The target is an SCP2 domain-containing protein from an Anaerolineaceae bacterium.

Target sequence: MTDFNTLINSLPGMVDAEDIKDLNGRIQFNLTGQGGGEWGVVLDDGKVSVNQGVMTQPQLTVKTSTEIAEKLLSGKVNPMMAFMTGKIKVSGDMALGMKLFNLLKQ

Starting antibody Fv, numbered sequentially along each chain: VH: EVQLVESGGGLVQPGGSLRLSCAASGYSISYLYTHWVRQAPGKGLEWIGGIFRFFGDIIFSPKFKGRFTISADTSKNTAYLQMNSLRAEDTAVYYCARESLLGALRYWGQGTLVTVSS VL: DIQMTQSPSSLSASVGDRVTITCRASSSSIDSLFHWYQQKPGKAPKLLIYSASNRQSGVPSRFSGSRSGTDFTLTISSLQPEDFATYYCQQFVFESQLITFGQGTKVEIK

Co-folded model of the target and the binder:
């Protein structure tokens, strides 16, 4: 049902720039399952850019299923719980990874 | 710049119907929840429900199911609150608000007053 | 049913006072987040604190929030004349997507 290529390319419109203004990095997203694929995301002073495919030298790689990704983007699952229960796998620059999760923790 | 503008409020008799509009700019109602919240004179805030058009999600407070419905027109970037069988206790200022991450309502419109009186 | 009990319902304080407002959720859930709003007469509510303790951009540092279990506290460390307003807590539950507001606390300046 979900067109993940359209959804991921719409990601810049799903965040407020003030929430990511201090984040800078190259992030690879790999989604498994129906409609999955690879997308590279660049965060640069509140700007988000998205490109389909595998980027060179990502600082952080995030792997999850299309099912979990849809729930995260629609606000139906707690991101910290998804990470702690292993539904989201993160590798690479853990400092950048922790900054991303700190946006979402209480 | 995110802005929300409510319209459609006014005087209506008990038993009547009214449709409120929430014109959004600076974001797409396809990609973020737009919520309706009301406030009766001198009373607190009361959440009605919200819509996230991309996933087709419509969520209501259990209190408001039945008489109120929420819809959206993505071509106009506008959310709607349809209120039927109105009663005096529905008299309130009605706000729309955009959810930020984590269920917080960061941006609010100015509100539109609905008065239900004979 | 999820209910938010906010106390006190009103208070009067002097400029410079430390003010504490408490909100209690009827049930505890790791799957819930809590937010605080300020509303001045005739205006829409304004987000102050999200996720219990994070100040929204532009909110003065005298506002802070904390959580202990199902108890949530908003503190104004040194009350200013512009802080005259009504304050609301809010719960958001991820699983049900439900939003619930407390009944409000009116803060009056002596």
């Amino acid at each position: 049902m979900t067109d993940f290529n359209t959804l991921i390319n719409s990601l810049p419109g799903m965040v407020d720039a003030e929430d990511i203004k201090d984040l800078n990095g190259r992030i690879q997203f790999n989604l498994t399952g129906q409609g999955g694929g690879e997308w590279g995301v660049v965060l640069d002073d509140g700007k988000v850019s998205v490109n389909q495919g595998v980027m060179t030298q990502p600082q952080l790689t995030v792997k999850t299923s299309t099912e979990i990704a849809e729930k995260l983007l629609s606000g139906k699952v707690n991101p910290m719980m998804a990470f702690m229960t292993g539904k989201i796998k993160v590798s690479g620059d853990m400092a950048l990874g922790m900054k991303l999760f700190n946006l979402l923790k209480q | 710049e995110v802005q929300l503008v409510e319209s459609g409020g006014g005087l209506v008799q008990p038993g009547g119907s009214l449709r409120l509009s929430c014109a959004a700019s600076g974001y797409s109602i396809s990609y973020l929840y737009t919520h309706w919240v009301r406030q009766a004179p001198g009373k607190g805030l009361e959440w009605i429900g919200g819509i996230f058009r991309f996933f087709g999600d419509i969520i209501f407070s259990p209190k408001f199911k039945g008489r109120f419905t929420i819809s959206a027109d993505t071509s106009k970037n506008t959310a709607y609150l349809q209120m039927n069988s109105l009663r005096a206790e529905d008299t309130a200022v009605y706000y729309c608000a955009r959810e930020s991450l984590l269920g917080a309502l960061r941006y609010w419109g100015q509100g539109t007053l609905v008065t239900v009186s004979s | 049913d999820i209910q938010m009990t906010q106390s006190p319902s009103s208070l009067s304080a002097s400029v410079g006072d430390r003010v504490t407002i408490t909100c209690r959720a009827s049930s505890s859930s790791i799957d819930s987040l809590f937010h605080w709003y300020q509303q001045k007469p005739g205006k829409a509510p304004k987000l102050l604190i999200y996720s219990a303790s994070n100040r929204q951009s532009g909110v003065p540092s005298r506002f802070s929030g904390s959580r202990s279990g199902t108890d949530f506290t908003l503190t104004i460390s040194s009350l200013q004349p512009e802080d005259f307003a009504t304050y609301y807590c809010q719960q958001f539950v991820f699983e049900s997507q439900l939003i619930t507001f407390g009944q409000g606390t009116k803060v009056e300046i002596k």

Every structure and binding effect described here comes from prediction, and none has been measured.

The first variant is VL F92Y, at a CDR-L3 phenylalanine that only grazes the target's Gly75. Carrying it, the binder is predicted to attach more firmly, and the variant becomes the incumbent. The tyrosine hydrogen-bonds to the Gly75 backbone, and VL Gln97 gains a bond to the backbone of target Ser74. The added hydroxyl probably helps by giving exposed backbone a polar partner.

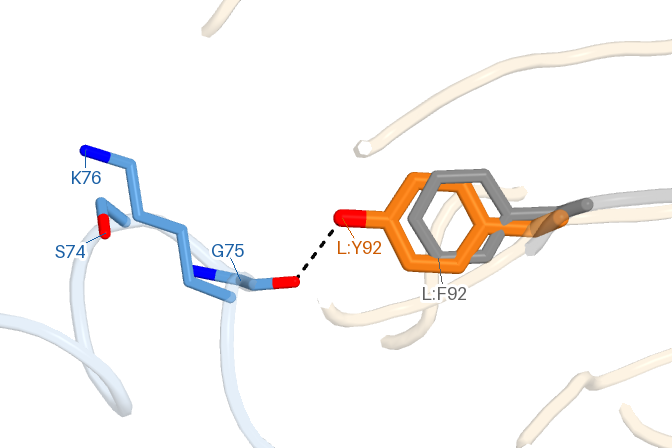
VL F92Y beside target Ser74, Gly75 and Lys76, with the old side chain gray, the new one orange and target residues blue. Throughout, dashed lines are the polar contacts of just the one model drawn; the discussion ignores those that don't recur across predictions.

Next, VH F52K replaces a CDR-H2 ring resting on target Ser74, and VL E95D shortens a side chain that skims target Lys76. With these mutations, predicted binding appears diminished. The lysine hydrogen-bonds to the backbone of target Leu73, while VH Ser100 loses its bond to target Asp16. The new bond may not repay the cost of partly burying a charge.

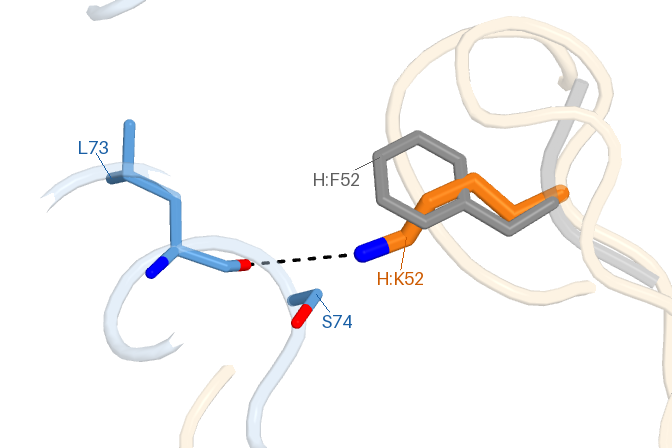
VH F52K beside target Leu73 and Ser74.

VH Y31T alters a CDR-H1 tyrosine that hydrogen-bonds to target Ser10 and lies against both it and Met14. The variant's computed affinity drops sharply. No reliable bound arrangement emerges, so its contacts are unknown, but threonine may be too short and polar to cover this helical patch.

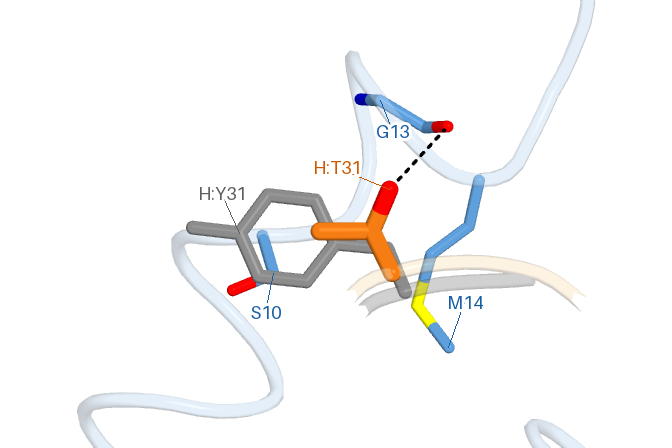
VH Y31T with target Ser10, Gly13 and Met14.

VH F54I, VH L102N and VL Q97I change residues that contact the target's Leu7, Leu104 and Lys76, respectively. In this model, the trio appears to leave the binder worse at binding. Both isoleucines keep those contacts, but the bond from VL Gln97 to target Ser74 disappears, and VH Asn102 only brushes the surface. Either loss could outweigh the contacts gained nearby in CDR-H3.

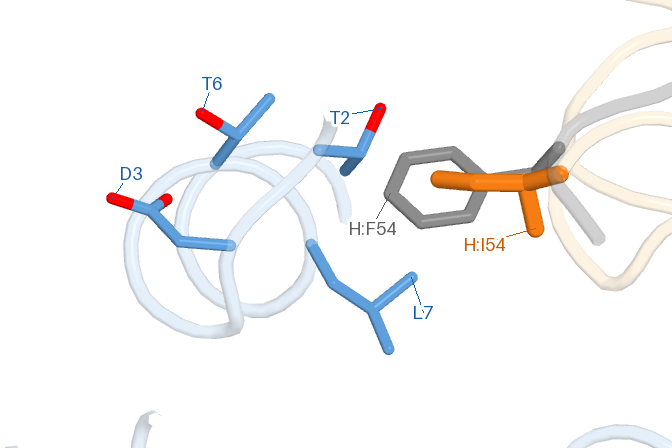
VH F54I near target Thr2, Asp3, Thr6 and Leu7.

VL D31N neutralizes a CDR-L1 aspartate that leans on target Asn78 and hydrogen-bonds to it. With this mutation, the binder is expected to attach less firmly. Asparagine keeps the bond but not the packing, and VH loses hydrogen bonds to target Ser10 and Asp16. The local change does not readily explain those distant losses.

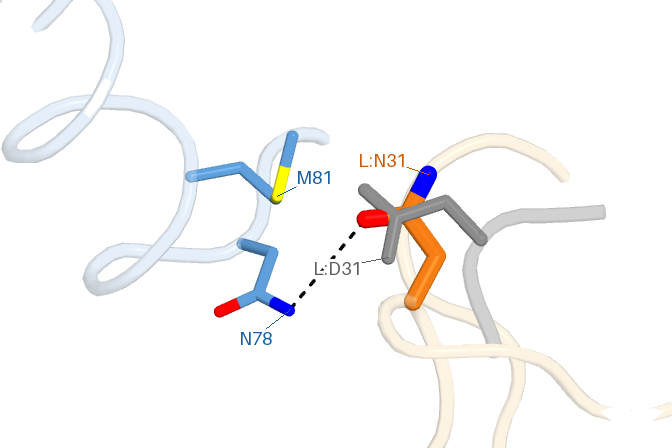
VL D31N beside target Asn78 and Met81.

VH Y33W, at a tyrosine in light contact with target Ser74, is combined with VH F52K and VL E95D, whose original residues meet target Ser74 and Lys76. In their presence, modelled binding appears weakened. Tryptophan makes no closer contact, the lysine again bonds to target Leu73, and target Glu18 loses a salt bridge and a hydrogen bond. The larger ring seems unable to rescue the other two mutations.

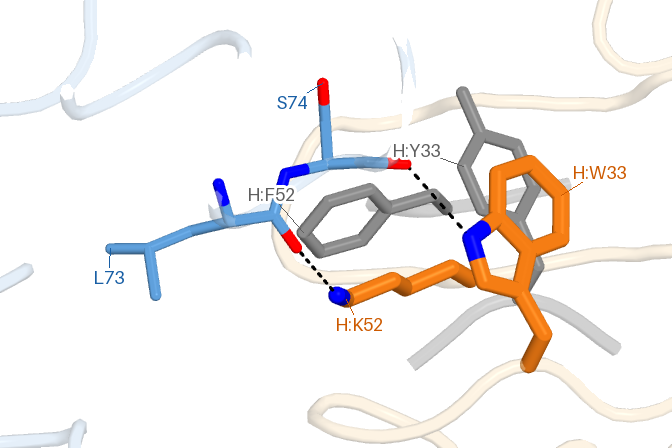
VH F52K and VH Y33W near target Leu73 and Ser74.

Another variant combines VH Y31L, VH F55L and VL E95D. VH Tyr31 covers target Ser10 and Met14, VL Glu95 skims target Lys76, and VH Phe55 in CDR-H2 nestles among target Leu7, Glu70, Leu73 and Ser74. Predicted affinity decreases. VH Leu31 still covers its patch, without the hydrogen bond, but VH Leu55 reaches only Ser74. That lost packing is a plausible cause, though it is not tested alone.

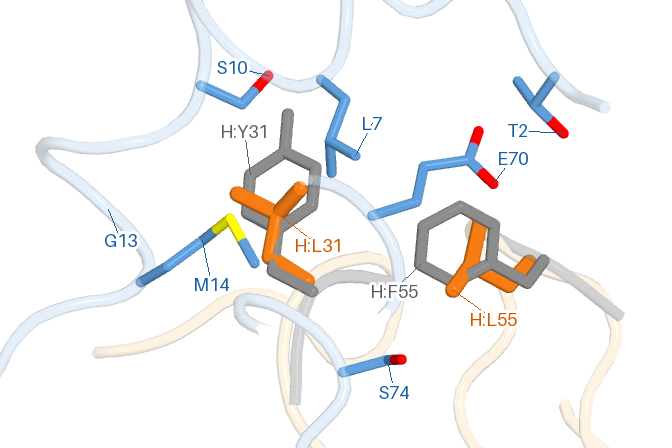
VH F55L and VH Y31L with target residues including Leu7, Ser10, Met14, Glu70 and Ser74.

VH R106K, VL S53H and VL Y92R arrive together. The CDR-H3 arginine forms salt bridges with target Asp16, Glu18 and Asp19, the CDR-L2 serine grazes target Lys105 and Gln106, and the tyrosine bonds to target Gly75. In this model, the mutations appear to leave the binder better at binding, and all three pass into the new incumbent.

VH Lys106 keeps the salt bridges, VL Arg92 keeps the backbone bond, and VL His53 settles against target Lys105 and Gln106. Fuller packing with those polar links intact may explain the gain, although no single mutation can claim it. Meanwhile, VH Tyr31 loses its bond to target Ser10.

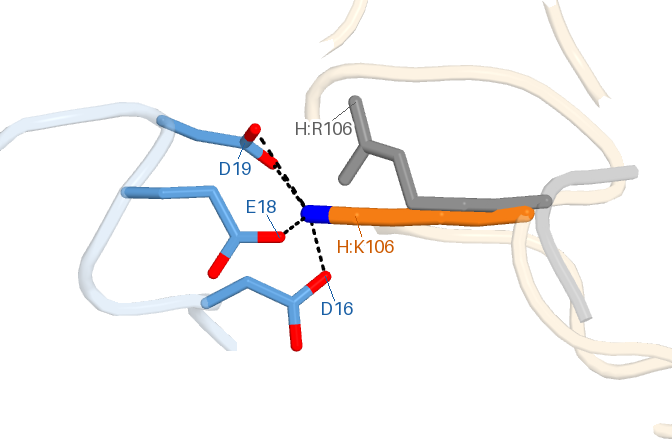
VH R106K with target Asp16, Glu18 and Asp19.

VL I30F, S51G and F94D span all three VL loops. The isoleucine touches target Met81, the serine brushes target Lys105 and Gln106, and the phenylalanine lies along the target loop from Lys76 to Pro79. Carrying these mutations, the binder is predicted to attach far less firmly. It cannot be placed on the target with confidence. Swapping a broad ring for a charge is one suspect, alongside added bulk and glycine's flexibility.

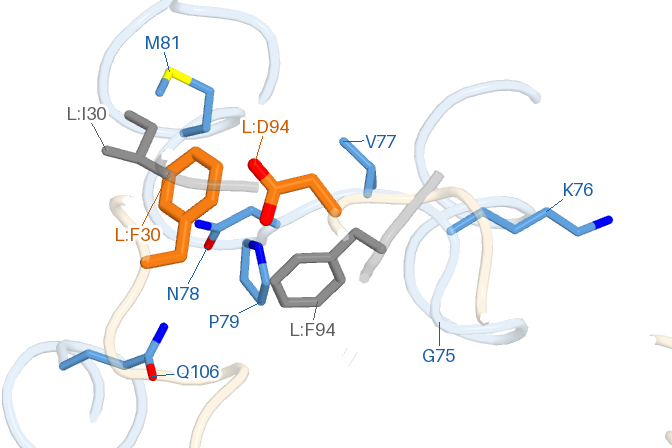
VL F94D and VL I30F, laid onto the incumbent's pose, near target Gly75 through Pro79, Met81 and Gln106.

VH Y31K and VL F94L replace the rings covering the target's Ser10 and Met14 and its Lys76 to Pro79 loop. In their presence, computed binding appears greatly diminished, again without a dependable pose. A charge beside methionine and a smaller side chain on the loop could each be costly.

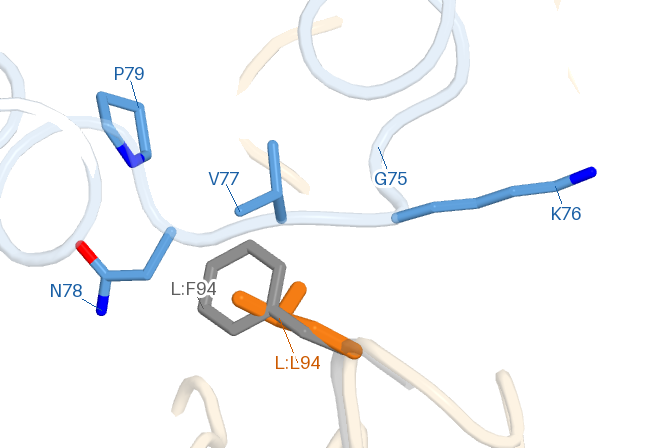
VL F94L beside target Gly75 through Pro79.

VH Y31L now comes alone, at the tyrosine lying on target Ser10 and Met14. Predicted affinity is roughly maintained, and the incumbent keeps its tyrosine. Leucine still rests against Ser10. Set beside the threonine result, this suggests that hydrophobic reach matters more than an aromatic ring, at least now that the tyrosine's hydrogen bond is gone.

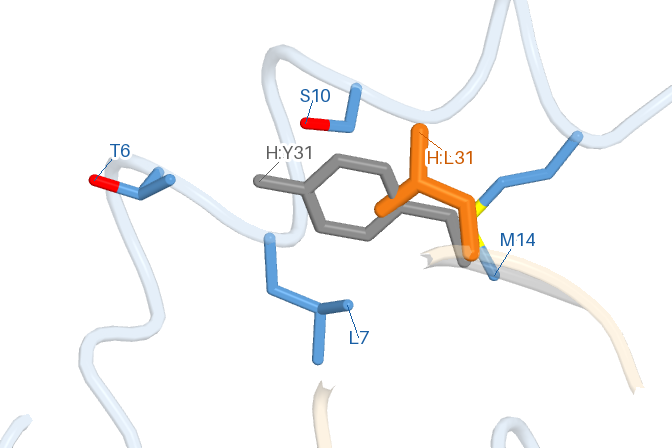
VH Y31L with target Thr6, Leu7, Ser10 and Met14.

VH F55Y adds a hydroxyl to the ring seated among target Leu7, Glu70, Leu73 and Ser74. In this model, it appears to leave the binder much worse at binding. Tyrosine retains Glu70 and Ser74 but loses both leucines, and the VL backbone bonds to target Gln106 vanish. The hydroxyl is probably too polar or bulky for this greasy spot and displaces the ring.

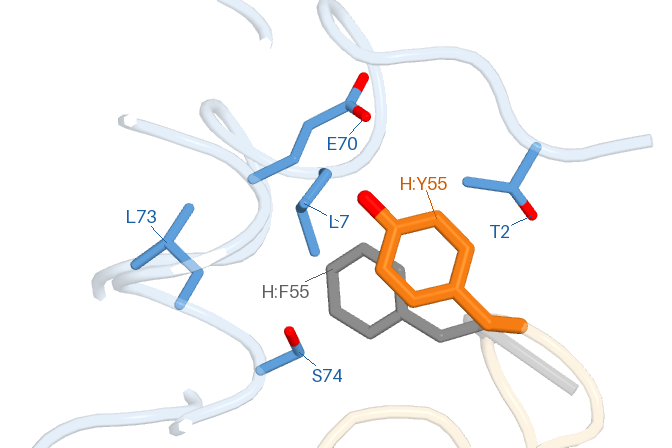
VH F55Y among target Thr2, Leu7, Glu70, Leu73 and Ser74.

VH L32Y, VH F55L and VL F34L alter a leucine on target Met14, that same seated ring, and a residue whose backbone bonds to target Gln106. With all three, the binder is expected to attach much less firmly. The pose shifts: VH Tyr32 hardly reaches Met14, VH Leu55 lets go of target Leu7 and Glu70, and VL Leu34 makes no lasting contact. VH Lys106 also loses its salt bridge to target Asp16, suggesting a widely disturbed fit.

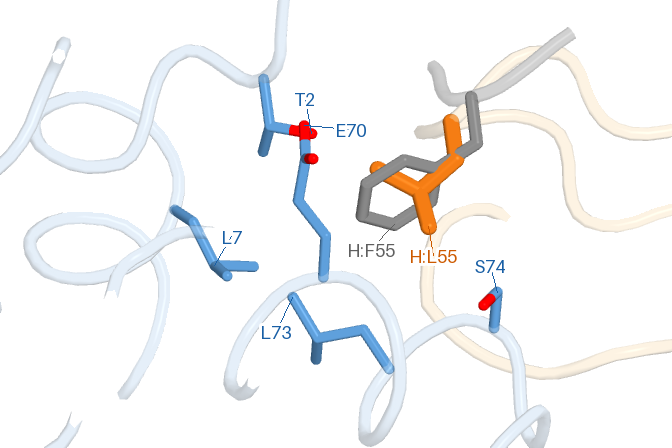
VH F55L among target Thr2, Leu7, Glu70, Leu73 and Ser74.

VH F52Y and VH L101F change a ring that now only skims target Met14, Leu73 and Ser74, and a CDR-H3 leucine resting on Met14. The variant's predicted affinity falls steeply. The tyrosine stays marginal, while the phenylalanine meets target Leu72, Pro79 and Leu104 instead of Met14. VL contacts with target Gln106 and Lys76 are lost, so fitting the larger residue may strain the interface, though the contacts hardly explain so large a drop.

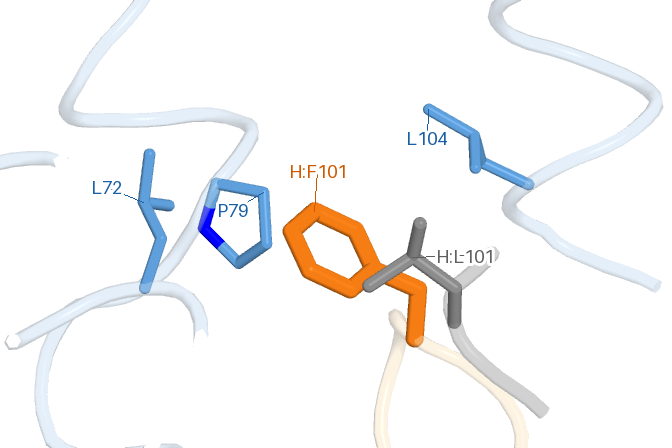
VH L101F near target Leu72, Pro79 and Leu104, with the old binder laid onto the new pose.

VH G103F puts a ring on a CDR-H3 glycine with no steady hold on the target, while VH K106R restores arginine opposite target Asp16, Glu18 and Asp19. In their presence, predicted binding appears enhanced, and the variant becomes the incumbent. The phenylalanine lies against target Ser74 and Gly75, and arginine preserves the salt bridges. Filling unused space is a plausible explanation, but neither mutation is tested alone.

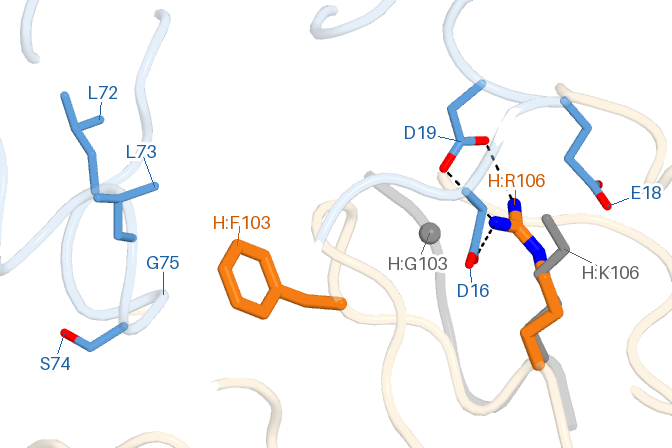
VH K106R and VH G103F with target Asp16, Glu18, Asp19 and Leu72 through Gly75.

This incumbent is the best design overall and is predicted to bind far better than the starting antibody. Its net mutations are VH G103F, VL S53H and VL F92R.

Final sequence: VH: EVQLVESGGGLVQPGGSLRLSCAASGYSISYLYTHWVRQAPGKGLEWIGGIFRFFGDIIFSPKFKGRFTISADTSKNTAYLQMNSLRAEDTAVYYCARESLLFALRYWGQGTLVTVSS VL: DIQMTQSPSSLSASVGDRVTITCRASSSSIDSLFHWYQQKPGKAPKLLIYSAHNRQSGVPSRFSGSRSGTDFTLTISSLQPEDFATYYCQQRVFESQLITFGQGTKVEIK

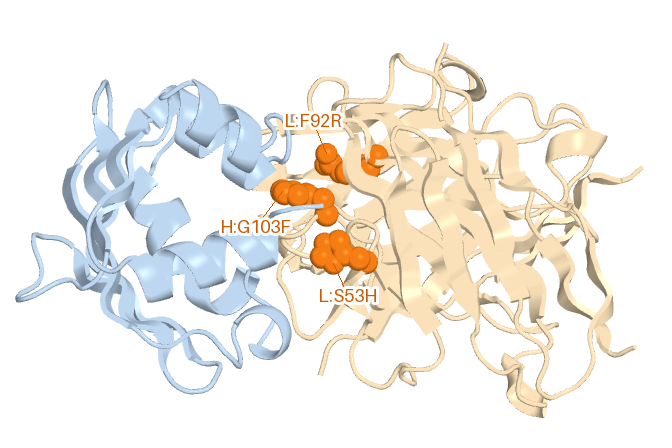
The final complex, with the target pale blue, the binder pale orange and side chains that differ from the start as orange spheres.

Against this target, the predictions favor hydrophobic coverage of the helices. VH Phe55 suits the patch at target Leu7 and Leu73, supported by VH Phe54. Around target Ser10 and Met14, VH position 31 prefers a sizeable, largely nonpolar side chain such as tyrosine or leucine, with VH Leu32 and Leu101 alongside. The target's acidic Asp16, Glu18 and Asp19 pair with either arginine or lysine at VH position 106. VH Arg98 adds a salt bridge to target Asp16, and VH Asp57 another to target Lys76.

Along the target's Ser74 to Pro79 stretch, the favored design places rings at VH position 103 and VL position 94, with a hydrogen-bond donor, tyrosine or arginine, at VL position 92. VL Asp31 fares better than asparagine beside target Asn78, while VL His53 and the CDR-L1 backbone hold target Gln106.

The clearest things to avoid are tyrosine at VH position 55 and threonine at VH position 31, each predicted to be very costly alone. Shrinking VH Phe55, replacing VL Phe94 or VH Phe52, enlarging VH Leu32 or Leu101, and making VH Leu102 polar also look unfavorable, though that evidence comes only from combined mutations.